The target is an iron chaperone from Bacillota.

Target sequence: MSVVHDFLLDIVDPDNQQKMAALTTYVNEQFPNLVPVIKWNQLMYTDHDTFILGISLAKAHFALAPEAITINLKASDIKAAGYAYTDNIIKIKWNQDIKYDLLNEIISFNIVDKQDATTFFRK

Starting minibinder: DYNQYLYRFIVFMILGIDPKEAETLEELLEGVKERVTNPEDYEKVKRILKNGDDEEAEKELEKILKKYQ

The two are predicted to dock like this:
């Protein structure tokens, strides 16, 4: 019984559920040391009690929250992937392909950059 | 409601409030009030957290909170 399984169960549309299951399976397999937590209807992946990546669900898209510095550093790649984004959120429509190389780079950067962090979010 | 939770999470992230440490909207708003010290800005954030439902609310929220990072 897993936190990720509970998160997936809230997804009513079966195609959307399958896409999120593929994403979370990728993360779990590629980054097995991340600890998933659900708070405030967000799936958060954490490392040593620091925030690495948040996932939130909406009707037309899901959102990735990797903290603002990571979006800023990777803005060209996010735009090239065709994803809408703000300073804090990457929005991926359910009908868009997930660029797993970009997802990997986002998570990998945060793990390394935050390895000595003492607070949950960057200041 | 999804938009309300996303806005709440943006607040946690920008203001550096650990989401595991607030269990209710009222507890989140206490943390916001400590950090968003201008009363007009606080009331705007509070209104967005309670009633925001669109992309303009999200943009306004990020704009306000950036002042307090």
């Amino acid at each position: 019984m897993s936190v990720v399984h509970d998160f997936l169960l809230d997804i009513v549309d079966p195609d959307n559920q399958q896409k999120m299951a593929a994403l979370t399976t990728y993360v779990n397999e590629q980054f097995p040391n991340l600890v998933p937590v659900i708070k405030w209807n967000q799936l958060m992946y954490t490392d040593h009690d620091t925030f690495i990546l948040g996932i939130s669900l909406a009707k037309a898209h899901f959102a990735l929250a990797p903290e603002a510095i990571t979006i800023n550093l990777k803005a060209s790649d996010i735009k090239a992937a065709g994803y809408a984004y703000t300073d804090n959120i990457i929005k991926i429509k359910w009908n868009q392909d997930i660029k797993y190389d970009l997802l990997n780079e986002i998570i990998s950067f945060n793990i390394v950059d935050k390895q000595d962090a003492t607070t949950f979010f960057r200041k | 409601d999804y938009n309300q939770y996303l806005y709440r999470f943006i607040v946690f992230m920008i203001l550096g409030i650990d989401p595991k440490e607030a269990e209710t909207l009222e507890e989140l708003l206490e943390g916001v009030k400590e950090r968003v010290t201008n009363p007009e800005d606080y009331e705007k954030v509070k209104r967005i957290l309670k009633n925001g439902d669109d992309e303009e609310a999200e943009k306004e929220l990020e704009k306000i909170l950036k002042k307090y990072q």

All structures and binding outcomes here are computed predictions, not experimental measurements.

## Variant 1: Phe9Trp

Swapping binder Phe9 for tryptophan is expected to give a weaker binder. From helix 1, Phe9 rests against target Gln42, Met44, Phe51, Ala65 and Phe121. Tryptophan keeps only the first three, and binder Ile10 loses target Ile89. The larger ring probably fits this mostly nonpolar site poorly, so Phe9 stays.

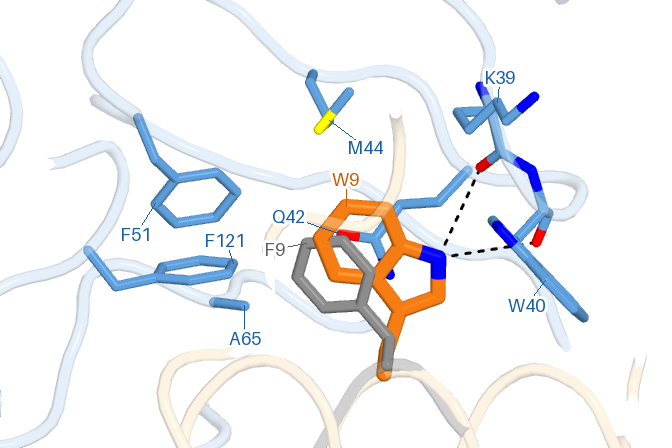
Phe9Trp near target Met44, Phe51 and Phe121, with the old side chain gray, the new one orange and target residues blue. These views use one predicted model apiece and draw its polar contacts as dashes; the discussion ignores those that don't recur across predictions.

## Variant 2: Tyr2Phe

Tyr2Phe leaves predicted binding about the same and is not kept. Without its hydroxyl, this loop residue trades target Leu57 and Ala58 for His61, while binder Phe12 loses target Phe121. The two arrangements seem comparable.

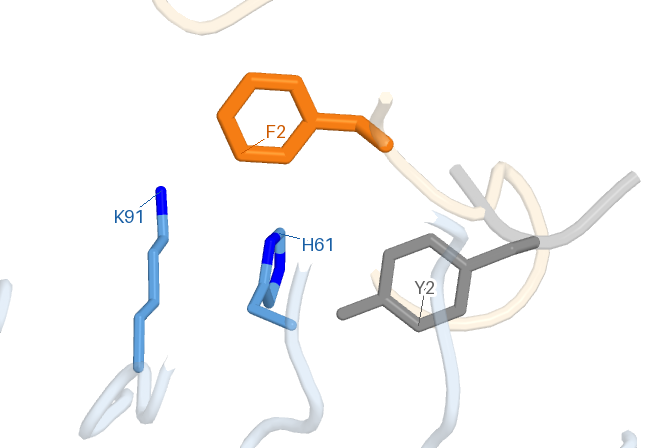
Tyr2Phe near target His61 and Lys91, with the old binder laid onto the new pose.

## Variant 3: Ala22Gly

Ala22Gly is expected to make a much weaker binder and is dropped. The backbone hydrogen bond from Ala22 to target Trp40 disappears. Binder Pro19 gains contact with Trp40, but binder Arg8, Ile10 and Asp18 lose target Trp40, Ile89 and Phe120, respectively. Glycine can form the same backbone bond, so extra loop flexibility is a plausible cause.

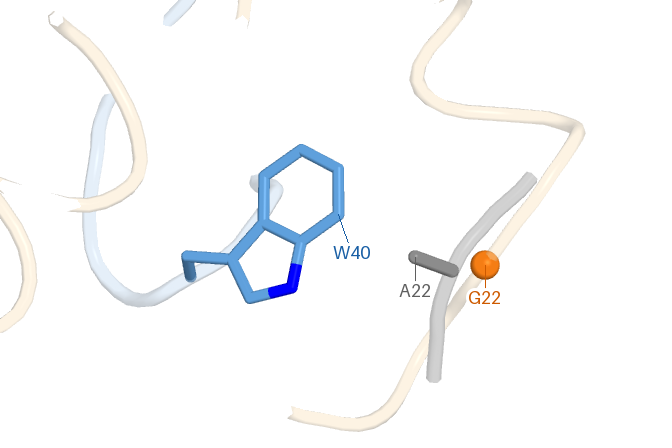
Ala22Gly beside target Trp40.

## Variant 4: Tyr5Ile

With Tyr5Ile, the binder is expected to be about equally strong. Tyrosine lies against target Trp40 and Asn41, whereas the shorter isoleucine reaches only Asn41. A new hydrogen bond from binder Asp1 to the backbone of target Lys59 may compensate. The swap is not adopted.

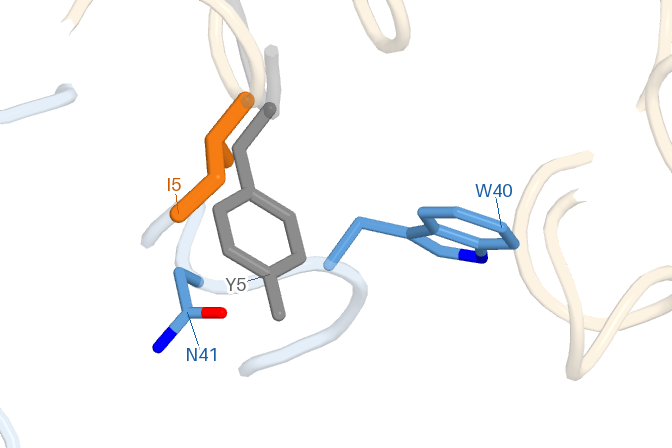
Tyr5Ile beside target Trp40 and Asn41.

## Variant 5: Tyr2Trp + Met13Val + Asp18Phe

Together, these swaps are expected to give a much weaker binder, and none is kept. Originally, Tyr2 touches target Leu57 and Ala58, Met13 spans target Ala65, Glu67, Asn88 and Phe121, and Asp18 meets target Phe120. Valine may be too short to replace methionine, but the variant cannot be placed reliably, and no single swap can be blamed.

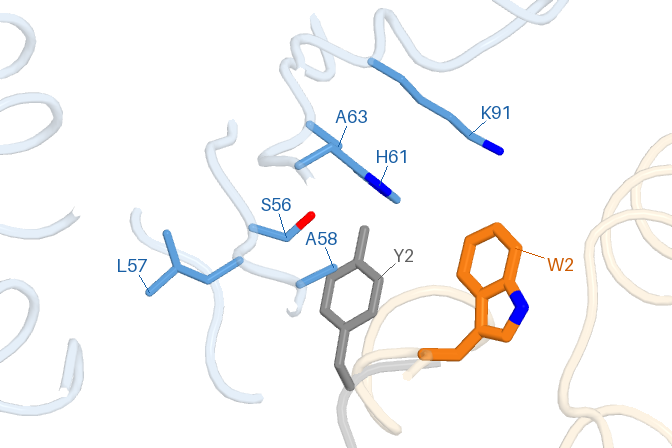
Tyr2Trp near target Leu57, Ala58 and His61, with the variant laid onto the earlier pose.

## Variant 6: Tyr2Met + Pro19Leu + Thr24Ile

This combination is expected to be a much weaker binder and is discarded. All three positions lie in loops. Beforehand, Pro19 nestles against target Met44, Phe120 and Phe121, while Thr24 only grazes target Trp40. No trustworthy bound arrangement emerges for the variant, so contacts cannot locate the cause.

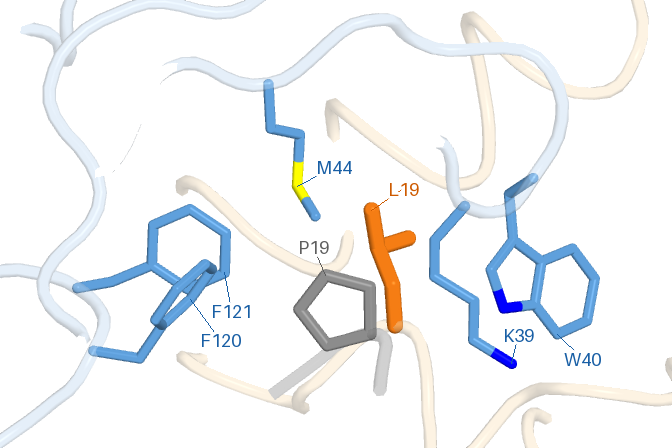
Pro19Leu near target Met44, Phe120 and Phe121, with the variant laid onto the earlier pose.

## Variant 7: Pro19Gln

A weaker binder is expected from Pro19Gln. Glutamine keeps target Phe120 but trades Met44 and Phe121 for Lys39, and its backbone hydrogen bond moves from target Trp40 to Lys39. Binder Phe9 and Met13 also lose some packing. Proline's compact, nonpolar ring probably suits this patch better, and it stays.

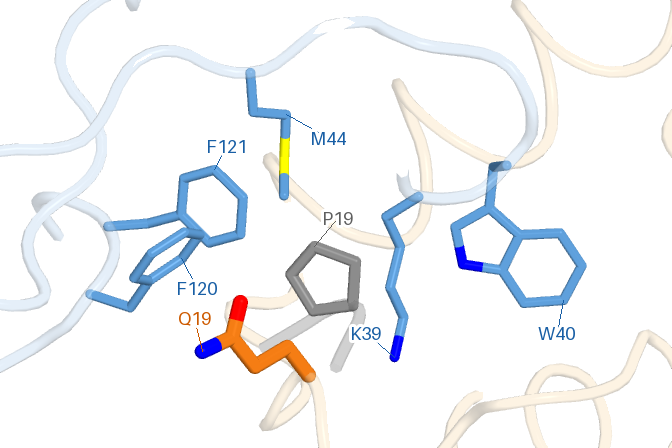
Pro19Gln among target Lys39, Trp40, Met44, Phe120 and Phe121.

## Variant 8: Tyr5Gln

Tyr5Gln is expected to be a stronger binder and becomes the best design so far. Glutamine touches target Trp40 and Asn41 just as tyrosine does, and binder Phe12 loses target Phe121, so the contacts do not explain the gain. A flexible amide may simply fit more comfortably beside Asn41.

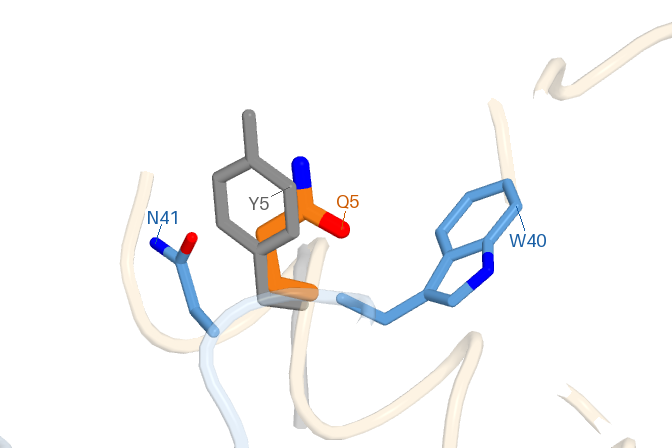
Tyr5Gln beside target Trp40 and Asn41.

## Variant 9: Phe9Met + Gly16Phe + Ala22Trp

Added to the Gln5 design, these swaps are expected to yield a much weaker binder. Met9 retains target Gln42, Met44 and Phe51 but loses Phe121. Phe16 adds packing against target Arg122 and Lys123, and Trp22 preserves the backbone bond to target Trp40. Binder Met13 loses target Glu67. Removing the ring at position 9 may matter, but the effects cannot be separated, and all three swaps are dropped.

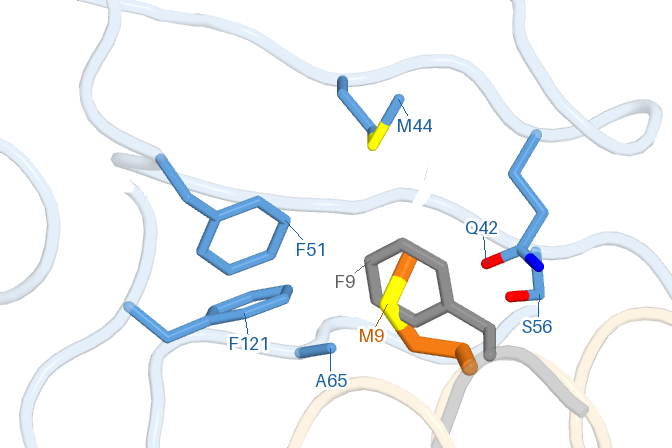
Phe9Met near target Gln42, Met44, Phe51 and Phe121.

## Variant 10: Phe12Ser

Phe12Ser is expected to weaken the binder and is not kept. Serine still touches target Trp40, but a small polar group probably covers the indole less well than a phenyl ring. Binder Pro19 also loses target Met44 and its backbone bond to Trp40.

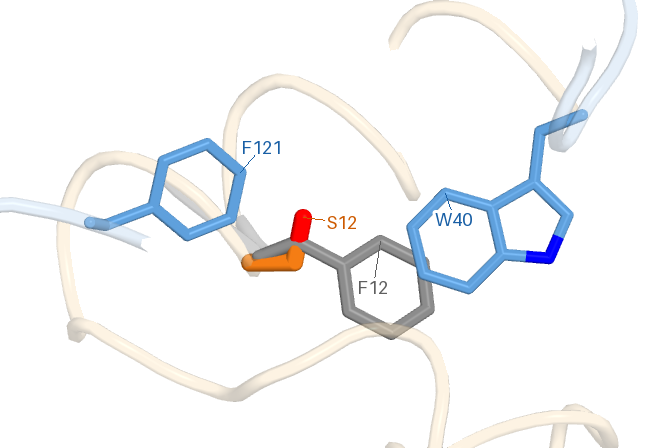
Phe12Ser near target Trp40 and Phe121.

## Variant 11: Asp18Trp

The expected result of Asp18Trp is a much weaker binder, so Asp18 stays. Aspartate touches target Phe120 and sits near the similarly charged target Asp49. Tryptophan would remove that repulsion, yet the complex cannot be modelled reliably. The loop may not accommodate such bulk.

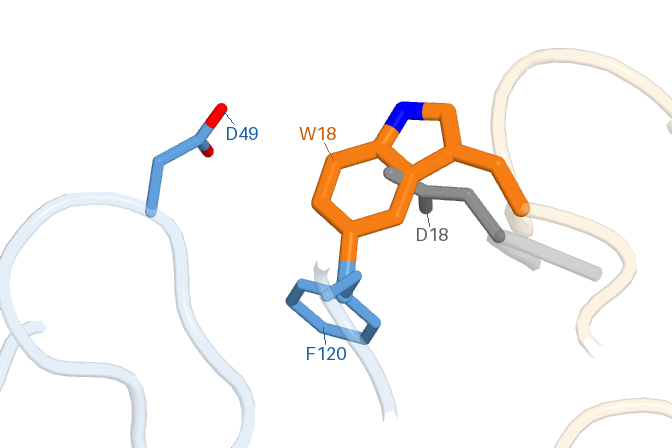
Asp18Trp near target Asp49 and Phe120, with the variant laid onto the earlier pose.

## Variant 12: Gln5Pro

Gln5Pro is expected to be a much weaker binder than the best design so far. Proline keeps target Asn41 and gains a backbone hydrogen bond to target Gln42, but loses Trp40. Isoleucine loses that contact without penalty, so a likelier cause is that proline, lacking an amide hydrogen, disturbs helix 1. Gln5 remains.

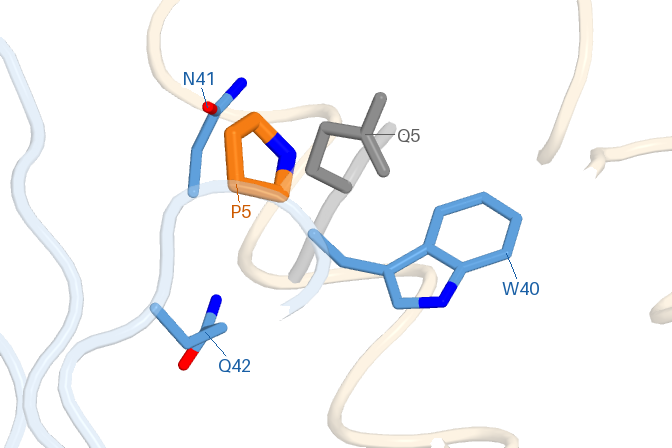
Gln5Pro beside target Trp40, Asn41 and Gln42.

## Variant 13: Glu58Leu

Glu58Leu is expected to give a stronger binder and joins Gln5 in the best design so far. This helix 4 position exchanges a salt bridge with target Lys91 for packing against target Ile89. Binder Tyr2 also leaves target Ala58 and gains His61, Ile89 and Lys91. Covering nonpolar Ile89 is plausibly worth more than an ion pair that competes with water.

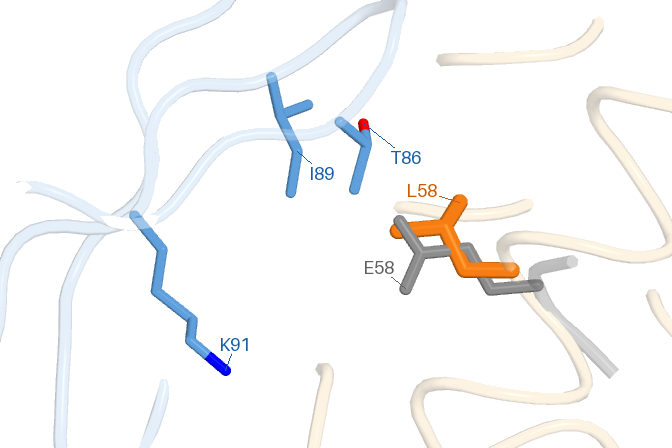
Glu58Leu near target Thr86, Ile89 and Lys91.

## Variant 14: Gln4Lys + Tyr7Leu + Gly31Val

This combination is expected to be a stronger binder, and all three swaps are carried forward. None of these positions contacts the target consistently, before or after. Elsewhere, binder Phe9, Ile10 and Phe12 gain target Trp40, Asn88 and Phe121, respectively, while binder Pro19 loses target Met44 and its bond to Trp40. The swaps may adjust how helices 1 and 2 sit, but none can be credited alone.

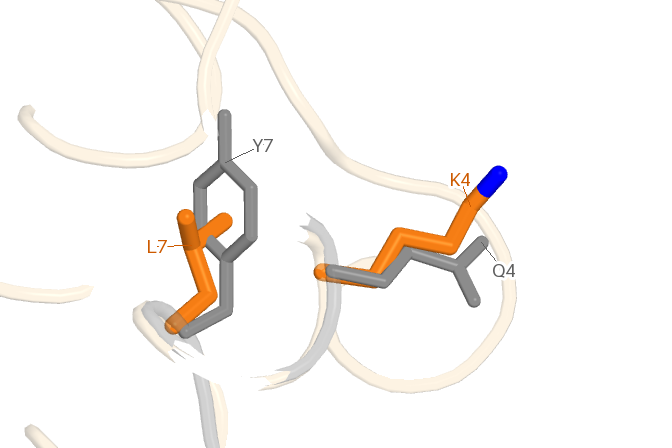
Gln4Lys and Tyr7Leu, with no target residue near enough to draw.

## Variant 15: Leu28Glu

With Leu28Glu, a weaker binder is expected, so leucine stays. From helix 2, Leu28 leans on target Trp40, which glutamate scarcely reaches. Binder Gln5, Phe12 and Asp18 also lose target Asn41, Phe121 and Phe120, respectively. A carboxylate is probably a poor substitute for nonpolar cover on the indole.

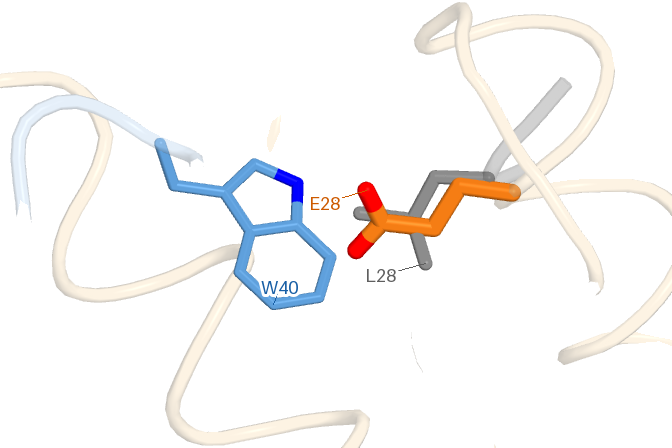
Leu28Glu beside target Trp40.

## Variant 16: Glu23Lys

Glu23Lys is expected to bind about as well and is not adopted. Reversing the charge removes a salt bridge with target Lys39, and the new lysine only brushes target Trp40. That loop ion pair apparently contributes little.

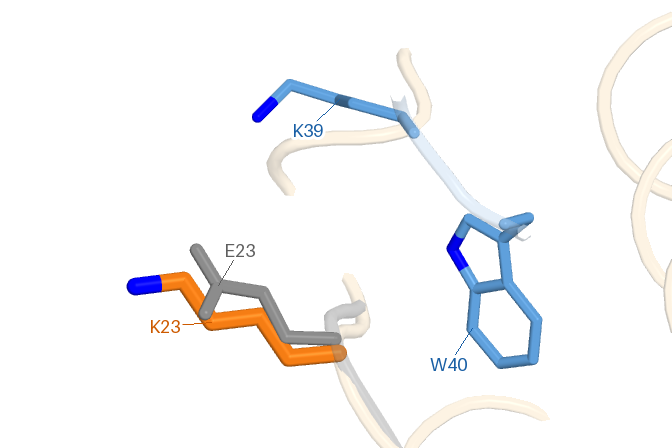
Glu23Lys near target Lys39 and Trp40.

## The resulting design

The best design overall carries Gln4Lys + Tyr5Gln + Tyr7Leu + Gly31Val + Glu58Leu and is expected to be a much stronger binder than the start.

Final sequence: DYNKQLLRFIVFMILGIDPKEAETLEELLEVVKERVTNPEDYEKVKRILKNGDDEEALKELEKILKKYQ

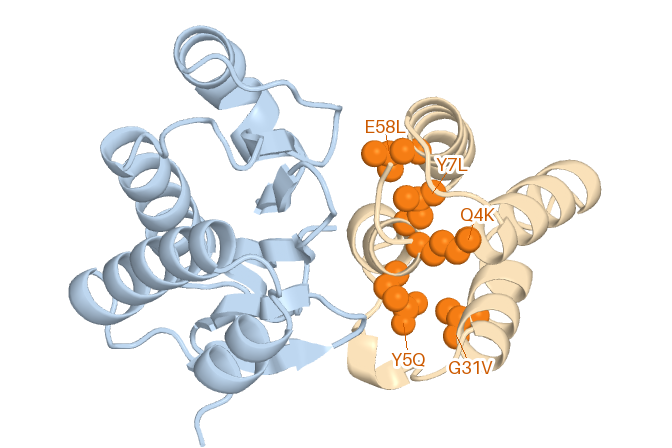
The whole final complex, with the target pale blue, the binder pale orange and side chains that differ from the start as orange spheres.

## What the predictions favor

The predictions favor a largely nonpolar helix 1 face, with binder Phe9, Phe12 and Met13 together covering target Trp40, Met44, Phe51 and Phe121. Phenylalanine is preferred over tryptophan at position 9 and over serine at 12. Around target Trp40, they also favor binder Gln5, Leu28 and the backbone bond from Ala22. Binder Pro19 suits target Phe120 and Phe121.

A second patch centers on target Ile89, covered by binder Tyr2, Leu6, Ile10 and Leu58, with binder Glu62 hydrogen bonding to target Thr86 and Asn88 nearby. The salt bridges from binder positions 23 and 58 appear dispensable, and swaps away from the interface can help.

The predictions disfavor proline at binder position 5, tryptophan at 18, glutamine at 19, glycine at 22 and glutamate at 28. Overall, they point to close nonpolar packing, supported by an undisturbed helix 1 and a following loop that holds its shape.